The target is a DUF3052 domain-containing protein from Bacteroidota, or possibly one domain of it: MSKPLYLKMGIKEGCKVAVIHPPEDFATFFSNVPFEITWSEDPSEANLVHFFPKNISNLEEKLFVLQDQIDKEGMIWVSWFKKASKIPTDIDEDIIRDTALNLKLVDVKVCSVSDQYSALKLVIRKHLR

The starting design is a 74-residue helical minibinder: MSERERRERLRRAILRIMRALLRVFEEIGSEDAELQAHYVRGAIELAEAGELENMEQIIEFLMEEMMDLLREMQ

In silico complex, binder last:
């Protein structure tokens, strides 16, 4: 049995979560959470940012800003369309990884978000904290 | 030991750890474990190419994931 998404993403009670460009079905990803998730509109106040980039430009520009907004102990989950979804996209795992490494971020974990999305967990590289 | 020799030993140690993790994720065989196996194969390619800078941090998270998945099997 697959673990619920909130556990895979490390969302604990009291965690503040910011979401950027959520898809229409975003709310369906967090059914059966045994506590109320604290949503934030400000990434600088969030422990976890869940980001759905629109394209490579958006990915690059937003990560550039986010890396300085998040707490040095915080995390950014970046979602992209799975190949199996057959939805056209110019974003994949390799592009997200390369973008992060051109900044001060590093990918450390991957998870399935839904039938349509995968996500890559980015954190600030230990040597740059 | 020279810097080149120390780095080569580190690369080999990292690869041994990564290959062991890969075998564990493949043995678990769940949907989540297969996704981690795919991720680890990519990390192995990076380590083989000598990109070692972030491997300690990556290994720490992979170990946590492995333990979580093993715990779920019990």
């Amino acid at each position: 049995m697959s673990k619920p998404l909130y556990l895979k993403m490390g969302i604990k009670e009291g965690c503040k979560v910011a979401v950027i460009h959520p898809p229409e079905d975003f709310a369906t990803f967090f059914s059966n959470v045994p506590f109320e998730i604290t949503w934030s509109e400000d990434p600088s106040e969030a422990n976890l940012v869940h980001f759905f980039p629109k394209n490579i430009s958006n990915l690059e520009e937003k990560l550039f800003v986010l890396q300085d907004q998040i707490d040095k102990e915080g995390m950014i989950w970046v979602s992209w369309f799975k190949k199996a979804s057959k939805i056209p996209t110019d974003i994949d795992e390799d592009i997200i990884r390369d973008t992060a490494l051109n900044l001060k971020l590093v990918d450390v974990k991957v998870c399935s978000v839904s039938d349509q999305y995968s996500a890559l967990k980015l954190v600030i590289r230990k040597h740059l904290r | 030991m020279s810097e080149r020799e120390r780095r080569e030993r580190l690369r080999r140690a990292i690869l041994r750890i990564m290959r062991a993790l890969l075998r564990v994720f493949e043995e678990i065989g769940s949907e989540d474990a297969e996704l981690q196996a795919h991720y680890v194969r990519g990390a192995i390619e990076l380590a083989e190419a000598g990109e070692l800078e972030n491997m300690e941090q990556i290994i720490e998270f992979l170990m946590e994931e492995m333990m979580d998945l093993l715990r779920e099997m019990q």

The site centers on a target strand running from Val106 to Ser112, which offers exposed valines and backbone groups free to hydrogen bond. The binder covers it with helices 2 and 3 and their connecting loop, while its acidic side chains meet the target's Lys3, Lys8, Lys109, Arg125 and Lys126. All structures and effects here are computed predictions, without experimental confirmation. Each design makes replacements in the parent, meaning the best binder so far, and is judged against it.

The first design combines Asp32Met, Tyr39Asn and Glu60Asp. Asp32 makes polar contacts with target Ser2, Lys3 and Lys8, and Glu60 pairs with target Lys126. Tyr39 hydrogen bonds to target Asp107 and lies against Val108, Val110 and Leu120. The predicted effect on binding is a large reduction. No reliable complex emerges, so the new contacts are unknown, but losing an aromatic ring on the strand together with a salt bridge is plausibly too much.

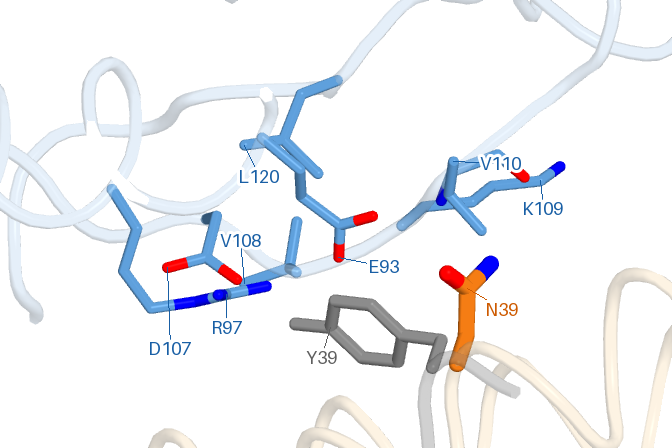
Tyr39Asn is overlaid on the parent's pose near target Asp107, Val108 and Val110, with the old side chain gray, the new one orange and target residues blue. Only one of the repeated predictions is pictured each time, with dashes for its possible hydrogen bonds; only those that persist from model to model count as bonds in the text.

Next come Leu35Ile, Gln36Met and Glu60Lys. In helix 2, Leu35 rests on target Val110, Cys111 and Ser112, and Gln36 bonds to the Val110 backbone; Glu60 has its bridge to target Lys126. The calculations indicate that this set strongly disfavors complex formation. The binder cannot be placed with confidence. Methionine cannot reproduce the amide's hydrogen bond, and lysine would face a like charge, so either could contribute.

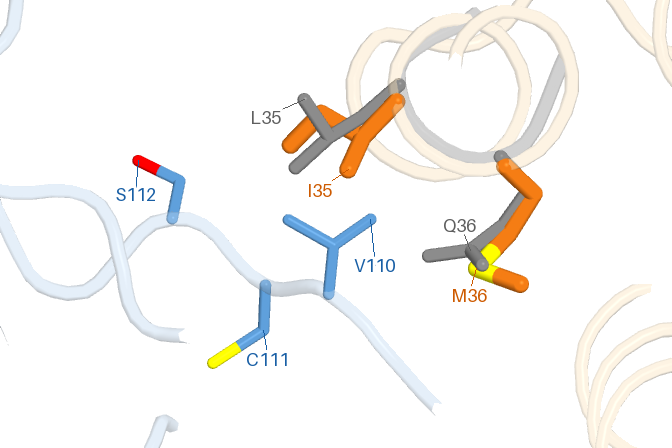
Leu35Ile and Gln36Met are overlaid on the parent's pose beside target Val110, Cys111 and Ser112.

Gln36Tyr and Tyr39His change the helix 2 residues that bond to the target backbone at Val110 and Asp107, respectively. The pair is predicted to be highly favorable for binding, and this design becomes the parent. Tyr36 lies on target Val110, while His39 contacts Asp107, Lys109 and Val110 and bonds to Glu93. The binder shifts: its Asp32 releases target Ser2 and Lys8, its His38 gains target Glu93 and Asp94, and its Leu46 reaches target Leu101. Recruiting this target helix probably explains the gain, though neither replacement can be credited alone.

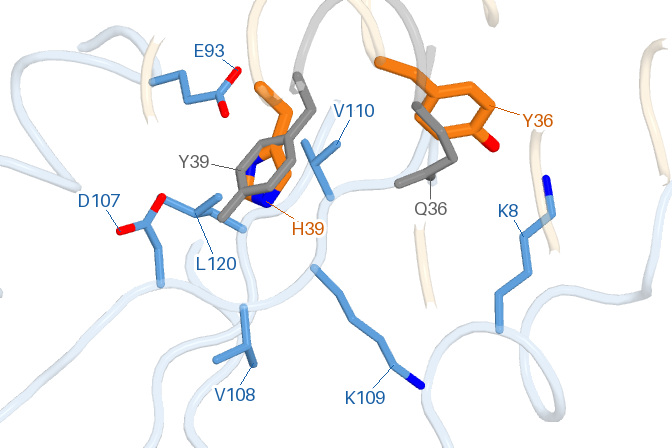
Tyr39His and Gln36Tyr are shown with target Glu93, Asp107, Lys109 and Val110.

Gly42Ser and Glu53Asp alter a helix 2 glycine that grazes target Arg97 and a loop glutamate that lies along target Lys126 and bonds to His127. With these made, recognition of the target is expected to deteriorate. Ser42 bonds to Arg97, but Asp53 retains only a hydrogen bond to His127, and binder His39 loses its bond to target Glu93. The shorter acid may lack reach, or serine may crowd a close approach between helices.

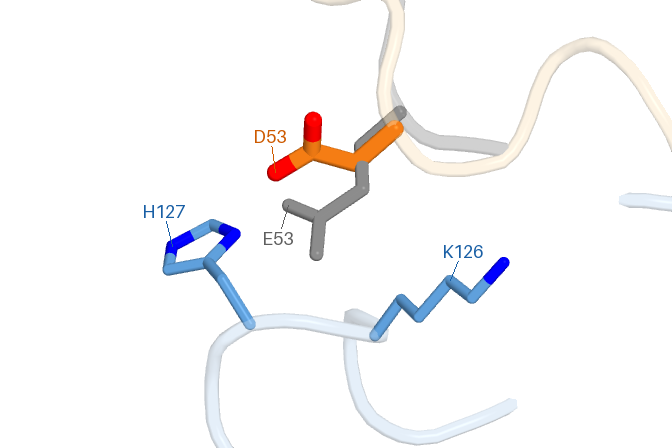
Glu53Asp is shown with target Lys126 and His127.

Glu31Asp, Glu45Asp and Glu53Tyr replace the salt bridge partners of target Lys82 and Arg97 and the loop's contact with Lys126 and His127. The computed verdict is inconsequential, and the parent stays. Neither aspartate holds a contact, Tyr53 leans on target His127, and binder Asn54 gains a bond to the target's Lys126 backbone. These peripheral salt bridges may be worth little, or the new loop contacts may offset their loss.

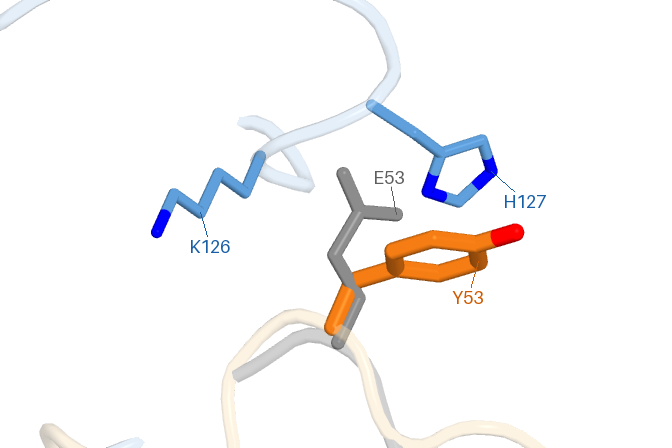
Glu53Tyr is shown beside target Lys126 and His127.

Ile58Trp, on its own, enlarges a helix 3 residue that sits on target Val108. The modelled effect on binding is a reduction. Tryptophan still contacts Val108, and binder Leu35 gains target Trp80 and Ser118, but the binder's loop loses contacts with target Val106 and His127. The indole probably takes up too much room and displaces the loop.

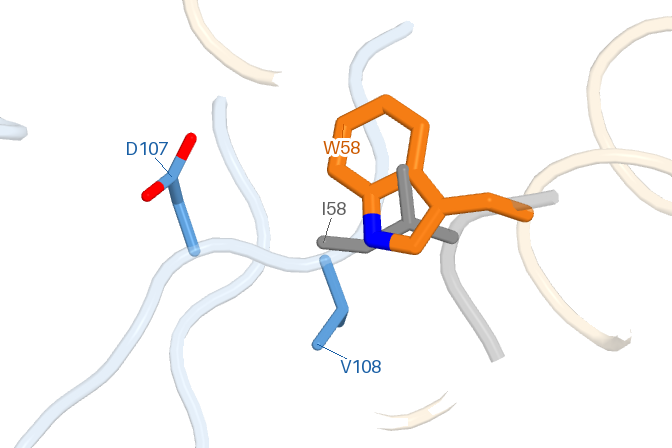
Ile58Trp is shown with target Asp107 and Val108.

Another design carries His38Arg, Asn54Asp and Glu72Leu. In the parent, His38 engages target Glu93 and Asp94, Asn54 touches target Val106, and Glu72 bonds to target Ser2. The calculations find the set roughly neutral toward complex formation, and it is not kept. Arg38 only brushes the target helix, Leu72 meets target Met1, and Asp54 adds bonds to target Arg129 and the Lys126 backbone. Those gains may balance the losses at binder position 38 and at Glu53, which gives up its hydrogen bonds to target His127.

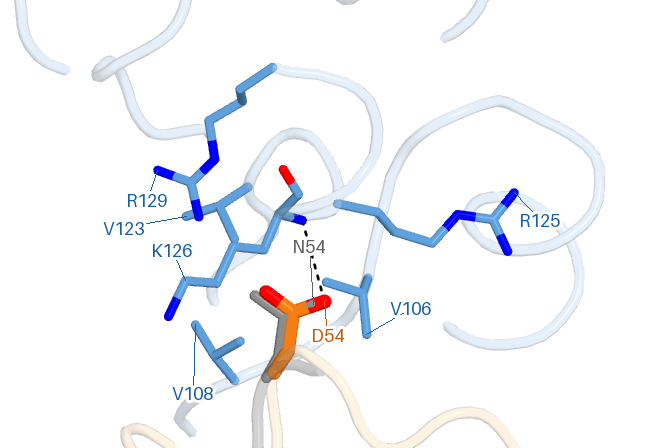
Asn54Asp is shown with target Val106, Lys126 and Arg129.

Leu35Trp, Asn54Phe and Gln57Met all fall along the target strand, where Leu35 contacts Val110 and Cys111, Asn54 contacts Val106, and Gln57 contacts Val108. The combination is predicted to be very unfavorable for binding. It yields no trustworthy pose to inspect. The added bulk may keep the binder from seating, but no single replacement can be blamed.

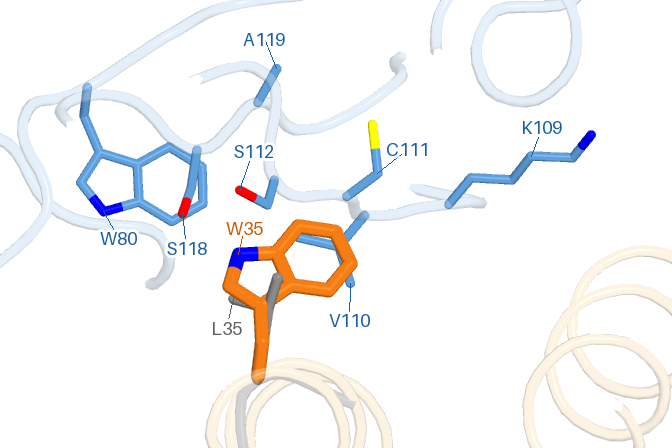
Leu35Trp is overlaid on the parent's pose among target Trp80, Val110, Cys111 and Ser118.

Asn54His changes only the loop residue that touches target Val106. With this replacement, recognition is predicted to improve, and the design becomes the parent. His54 keeps Val106, extends to target Val108, Arg125 and Lys126, and bonds to the Lys126 backbone. Binder Leu35 also gains target Trp80, and binder His38 settles against target Asp94. Imidazole seems suited to this boundary, offering a flat face to the valines and a polar edge to the backbone.

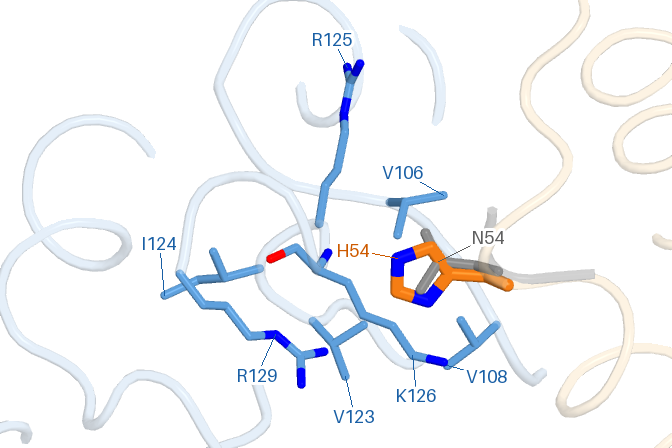
Asn54His is shown with target Val106, Val108, Arg125 and Lys126.

Ile59Val trims a helix 3 residue with no persistent target contact. The change is computed to be inconsequential and is not carried forward. Valine also stays clear of the target, so the missing methyl group presumably matters little.

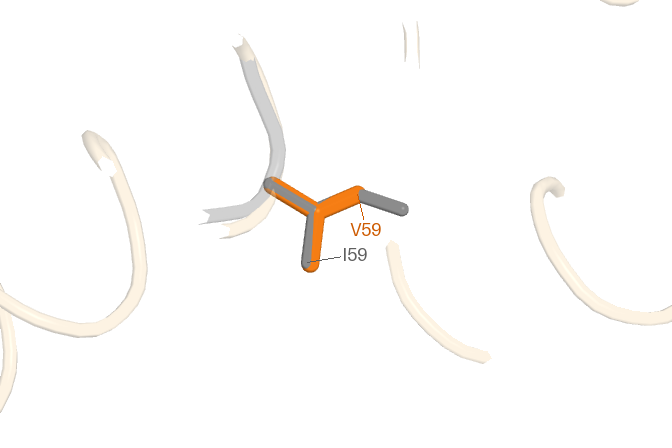
Ile59Val is shown with no target residue near enough to draw.

Gly42Ser and Glu53Asp now return on the His54 parent, where Gly42 still skims target Arg97 and Glu53 holds target Lys126 and His127. The predicted effect on binding is again a reduction. Ser42 bonds to Arg97, Asp53 bonds only through its backbone to Lys126, and binder His39 loses its bond to target Glu93. Crowding or short reach remains a likely cause, and the pairing cannot separate them.

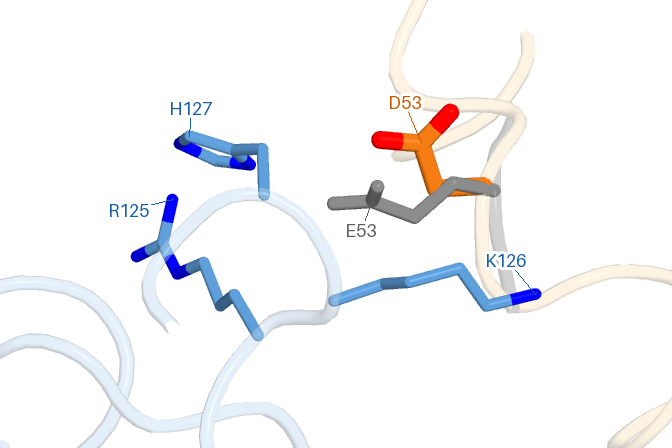
Glu53Asp is shown with target Arg125, Lys126 and His127.

Glu53Leu, Ile58Leu and Phe61Glu change that same loop glutamate, the isoleucine on target Val108, and a helix 3 ring lying over target Lys109 and Val110. The calculations indicate that they strongly disfavor complex formation. Glu61 forms a salt bridge with Lys109, but Leu53 and Leu58 scarcely reach the target, and binder His39 comes off Lys109. A new charge pair apparently cannot repay the loosened packing.

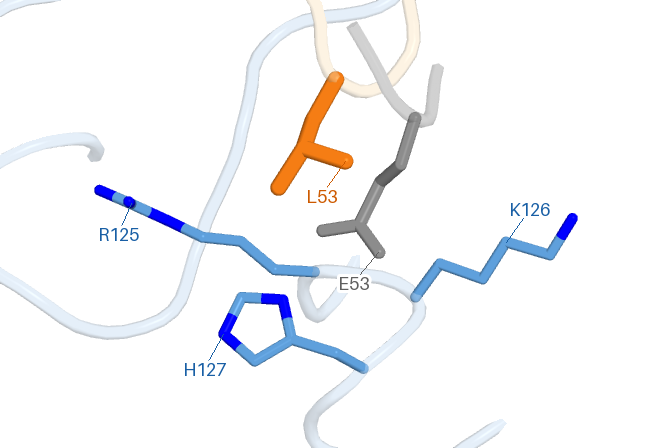
Glu53Leu is shown beside target Arg125, Lys126 and His127.

His38Ser and Glu72Asp shorten the histidine on target Glu93 and Asp94 and the glutamate bonded to the target's Ser2 backbone. The pair is modelled as unfavorable for binding. Ser38 bonds to Glu93 but lacks the ring's packing and its bond to Asp94, while Asp72 merely grazes target Met1. Both side chains may be too short for their former partners.

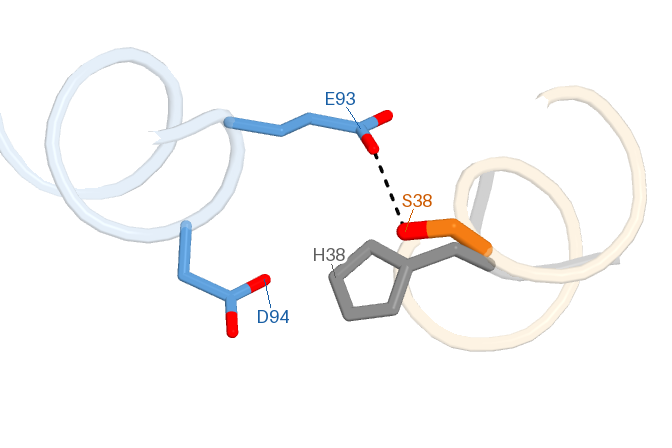
His38Ser is shown with target Glu93 and Asp94.

Tyr36Arg, Glu45Met and His54Ala replace the ring on target Val110, the partner of target Arg97, and the histidine between target Val106 and Lys126. Should all three be made, recognition is expected to deteriorate sharply. Arg36 hardly touches Val110, Met45 and Ala54 make no lasting contact, and binder His39 switches its hydrogen bond from target Glu93 to Asp107. Given what His54 contributes alone, its removal is probably part of the cost.

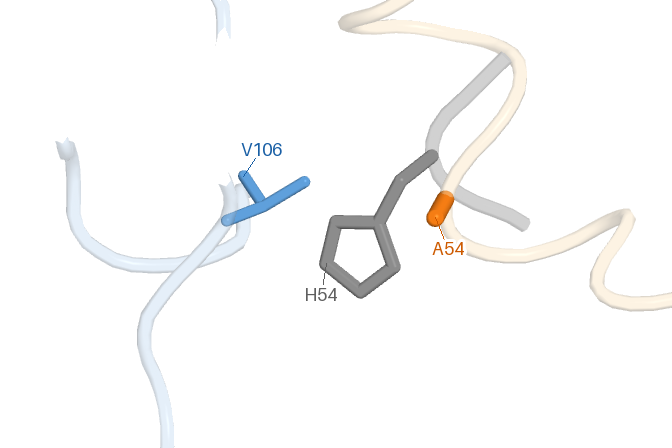
His54Ala is shown near target Val106, with the parent overlaid on the new pose.

Glu53Phe and Ile58Trp put aromatics where the parent contacts target Lys126 and His127 and, on the strand, Val108. The computed verdict is strongly detrimental. Phe53 rests on His127 without hydrogen bonding, while Trp58 contacts target Asp107 and Val108 and bonds to the Asp107 backbone. The contacts alone do not explain so large a drop, although its direction agrees with the earlier Ile58Trp design.

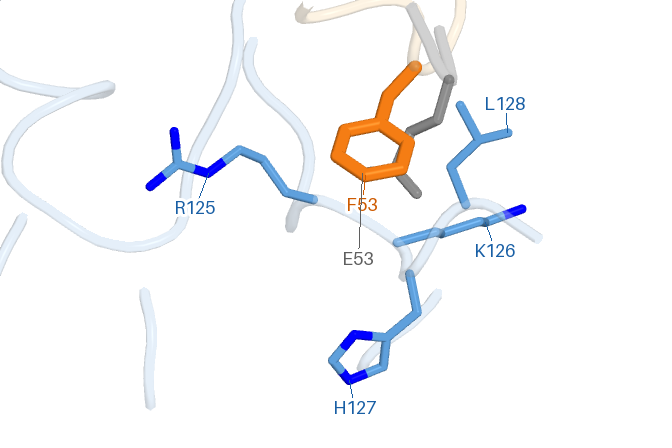
Glu53Phe is shown with target Arg125, Lys126, His127 and Leu128.

Tyr36Glu, Glu51Asp and Phe61Met alter the tyrosine on target Val110, a loop residue just reaching target Arg125, and the phenylalanine over target Lys109 and Val110. The predicted effect on binding is a large reduction. Glu36 bonds to the Val110 backbone, Asp51 has no stable partner, and Met61 moves to target Val108. Binder Asp32 and Leu35 regain target Lys8 and Ser112, while contacts with target Trp80, Glu93 and Asp94 are lost. This suggests a slide back toward the starting pose.

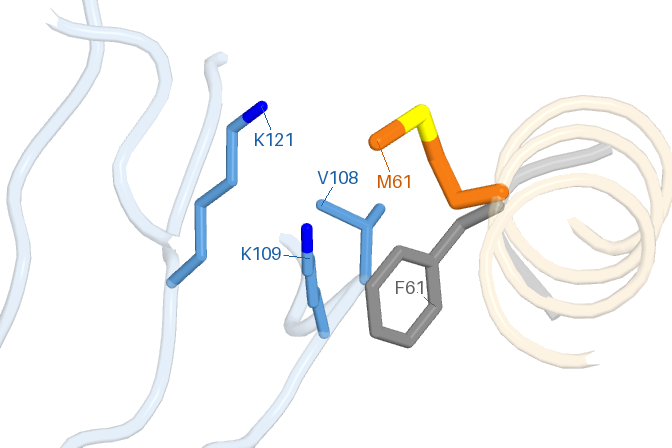
Phe61Met is shown near target Val108, Lys109 and Lys121, with the parent overlaid on the new pose.

His38Ser by itself removes the ring that lies on target Glu93 and bonds to Asp94. The calculations indicate that it disfavors complex formation. Serine again makes only a hydrogen bond to Glu93, so a small polar group seems to cover too little of the target helix, even with binder Glu72 intact.

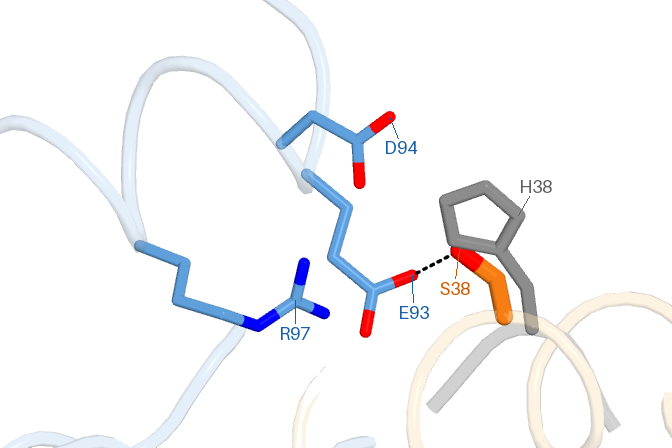
His38Ser is shown with target Glu93, Asp94 and Arg97.

Tyr36Gln, Phe61Asn and Leu69Ile exchange the rings over target Val110 and Lys109 for amides and alter a helix 3 leucine with no regular target contact. The set is predicted to be favorable for binding and is kept. Gln36 bonds to the target backbone at Val110, and Asn61 does so at Val108 while resting on Lys109. Ile69 stays off the interface, and binder Glu65 gains a salt bridge to target Lys109. The amides probably satisfy the strand's exposed backbone, though none of the three replacements is tested alone.

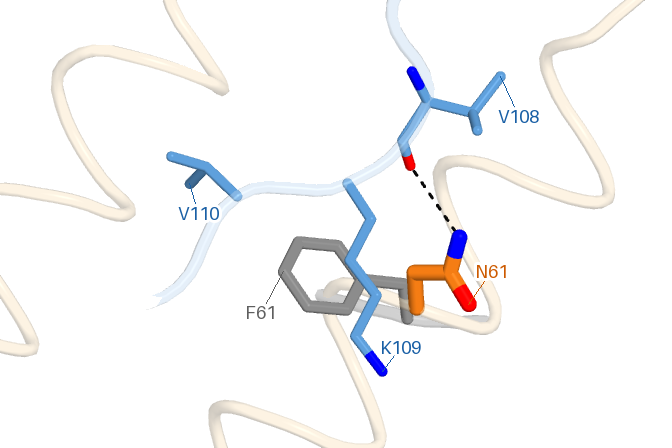
Phe61Asn is shown with target Val108, Lys109 and Val110.

This last design is the best overall, with a confidently modelled interface and far better predicted binding than the start. It carries Tyr39His, Asn54His, Phe61Asn and Leu69Ile, with position 36 back to glutamine: MSERERRERLRRAILRIMRALLRVFEEIGSEDAELQAHHVRGAIELAEAGELEHMEQIIENLMEEMMDILREMQ

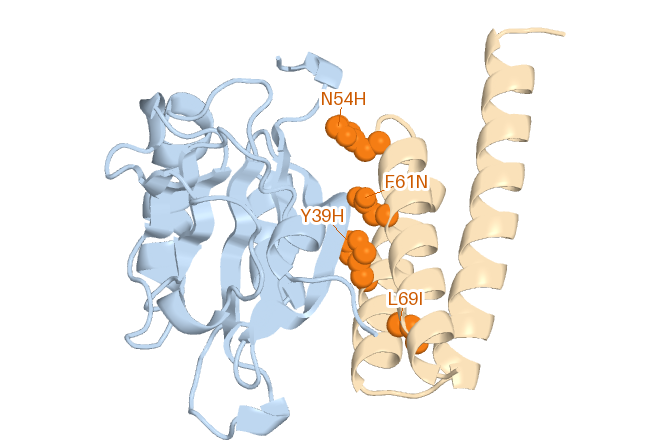
The whole final complex has the target in pale blue and the binder in pale orange, with side chains that differ from the start as orange spheres.

The predictions favor a binder that meets both the side chains and the backbone of the target strand. Medium-sized aliphatic residues at binder positions 35 and 58 supply packing, helped by His39 and Gln57, while amides at 36 and 61 supply backbone hydrogen bonds. On one flank, binder His38, Gly42, Glu45 and Leu46 fit the target helix from Glu93 to Leu101. On the other, binder His54 and Glu53 hold the target's Arg125 to His127. Acidic residues at binder positions 65, 68 and 72 meet the target's N-terminal segment and Lys109.

The clearest evidence, from single replacements, favors histidine at 54, histidine over serine at 38, and isoleucine over tryptophan at 58. The combined designs argue more tentatively against adding bulk at several strand contacts at once, pairing Ser42 with Asp53, or placing charges at 36 and 61. An extra hydrogen bond or salt bridge is not expected to help much if it costs the fit around it.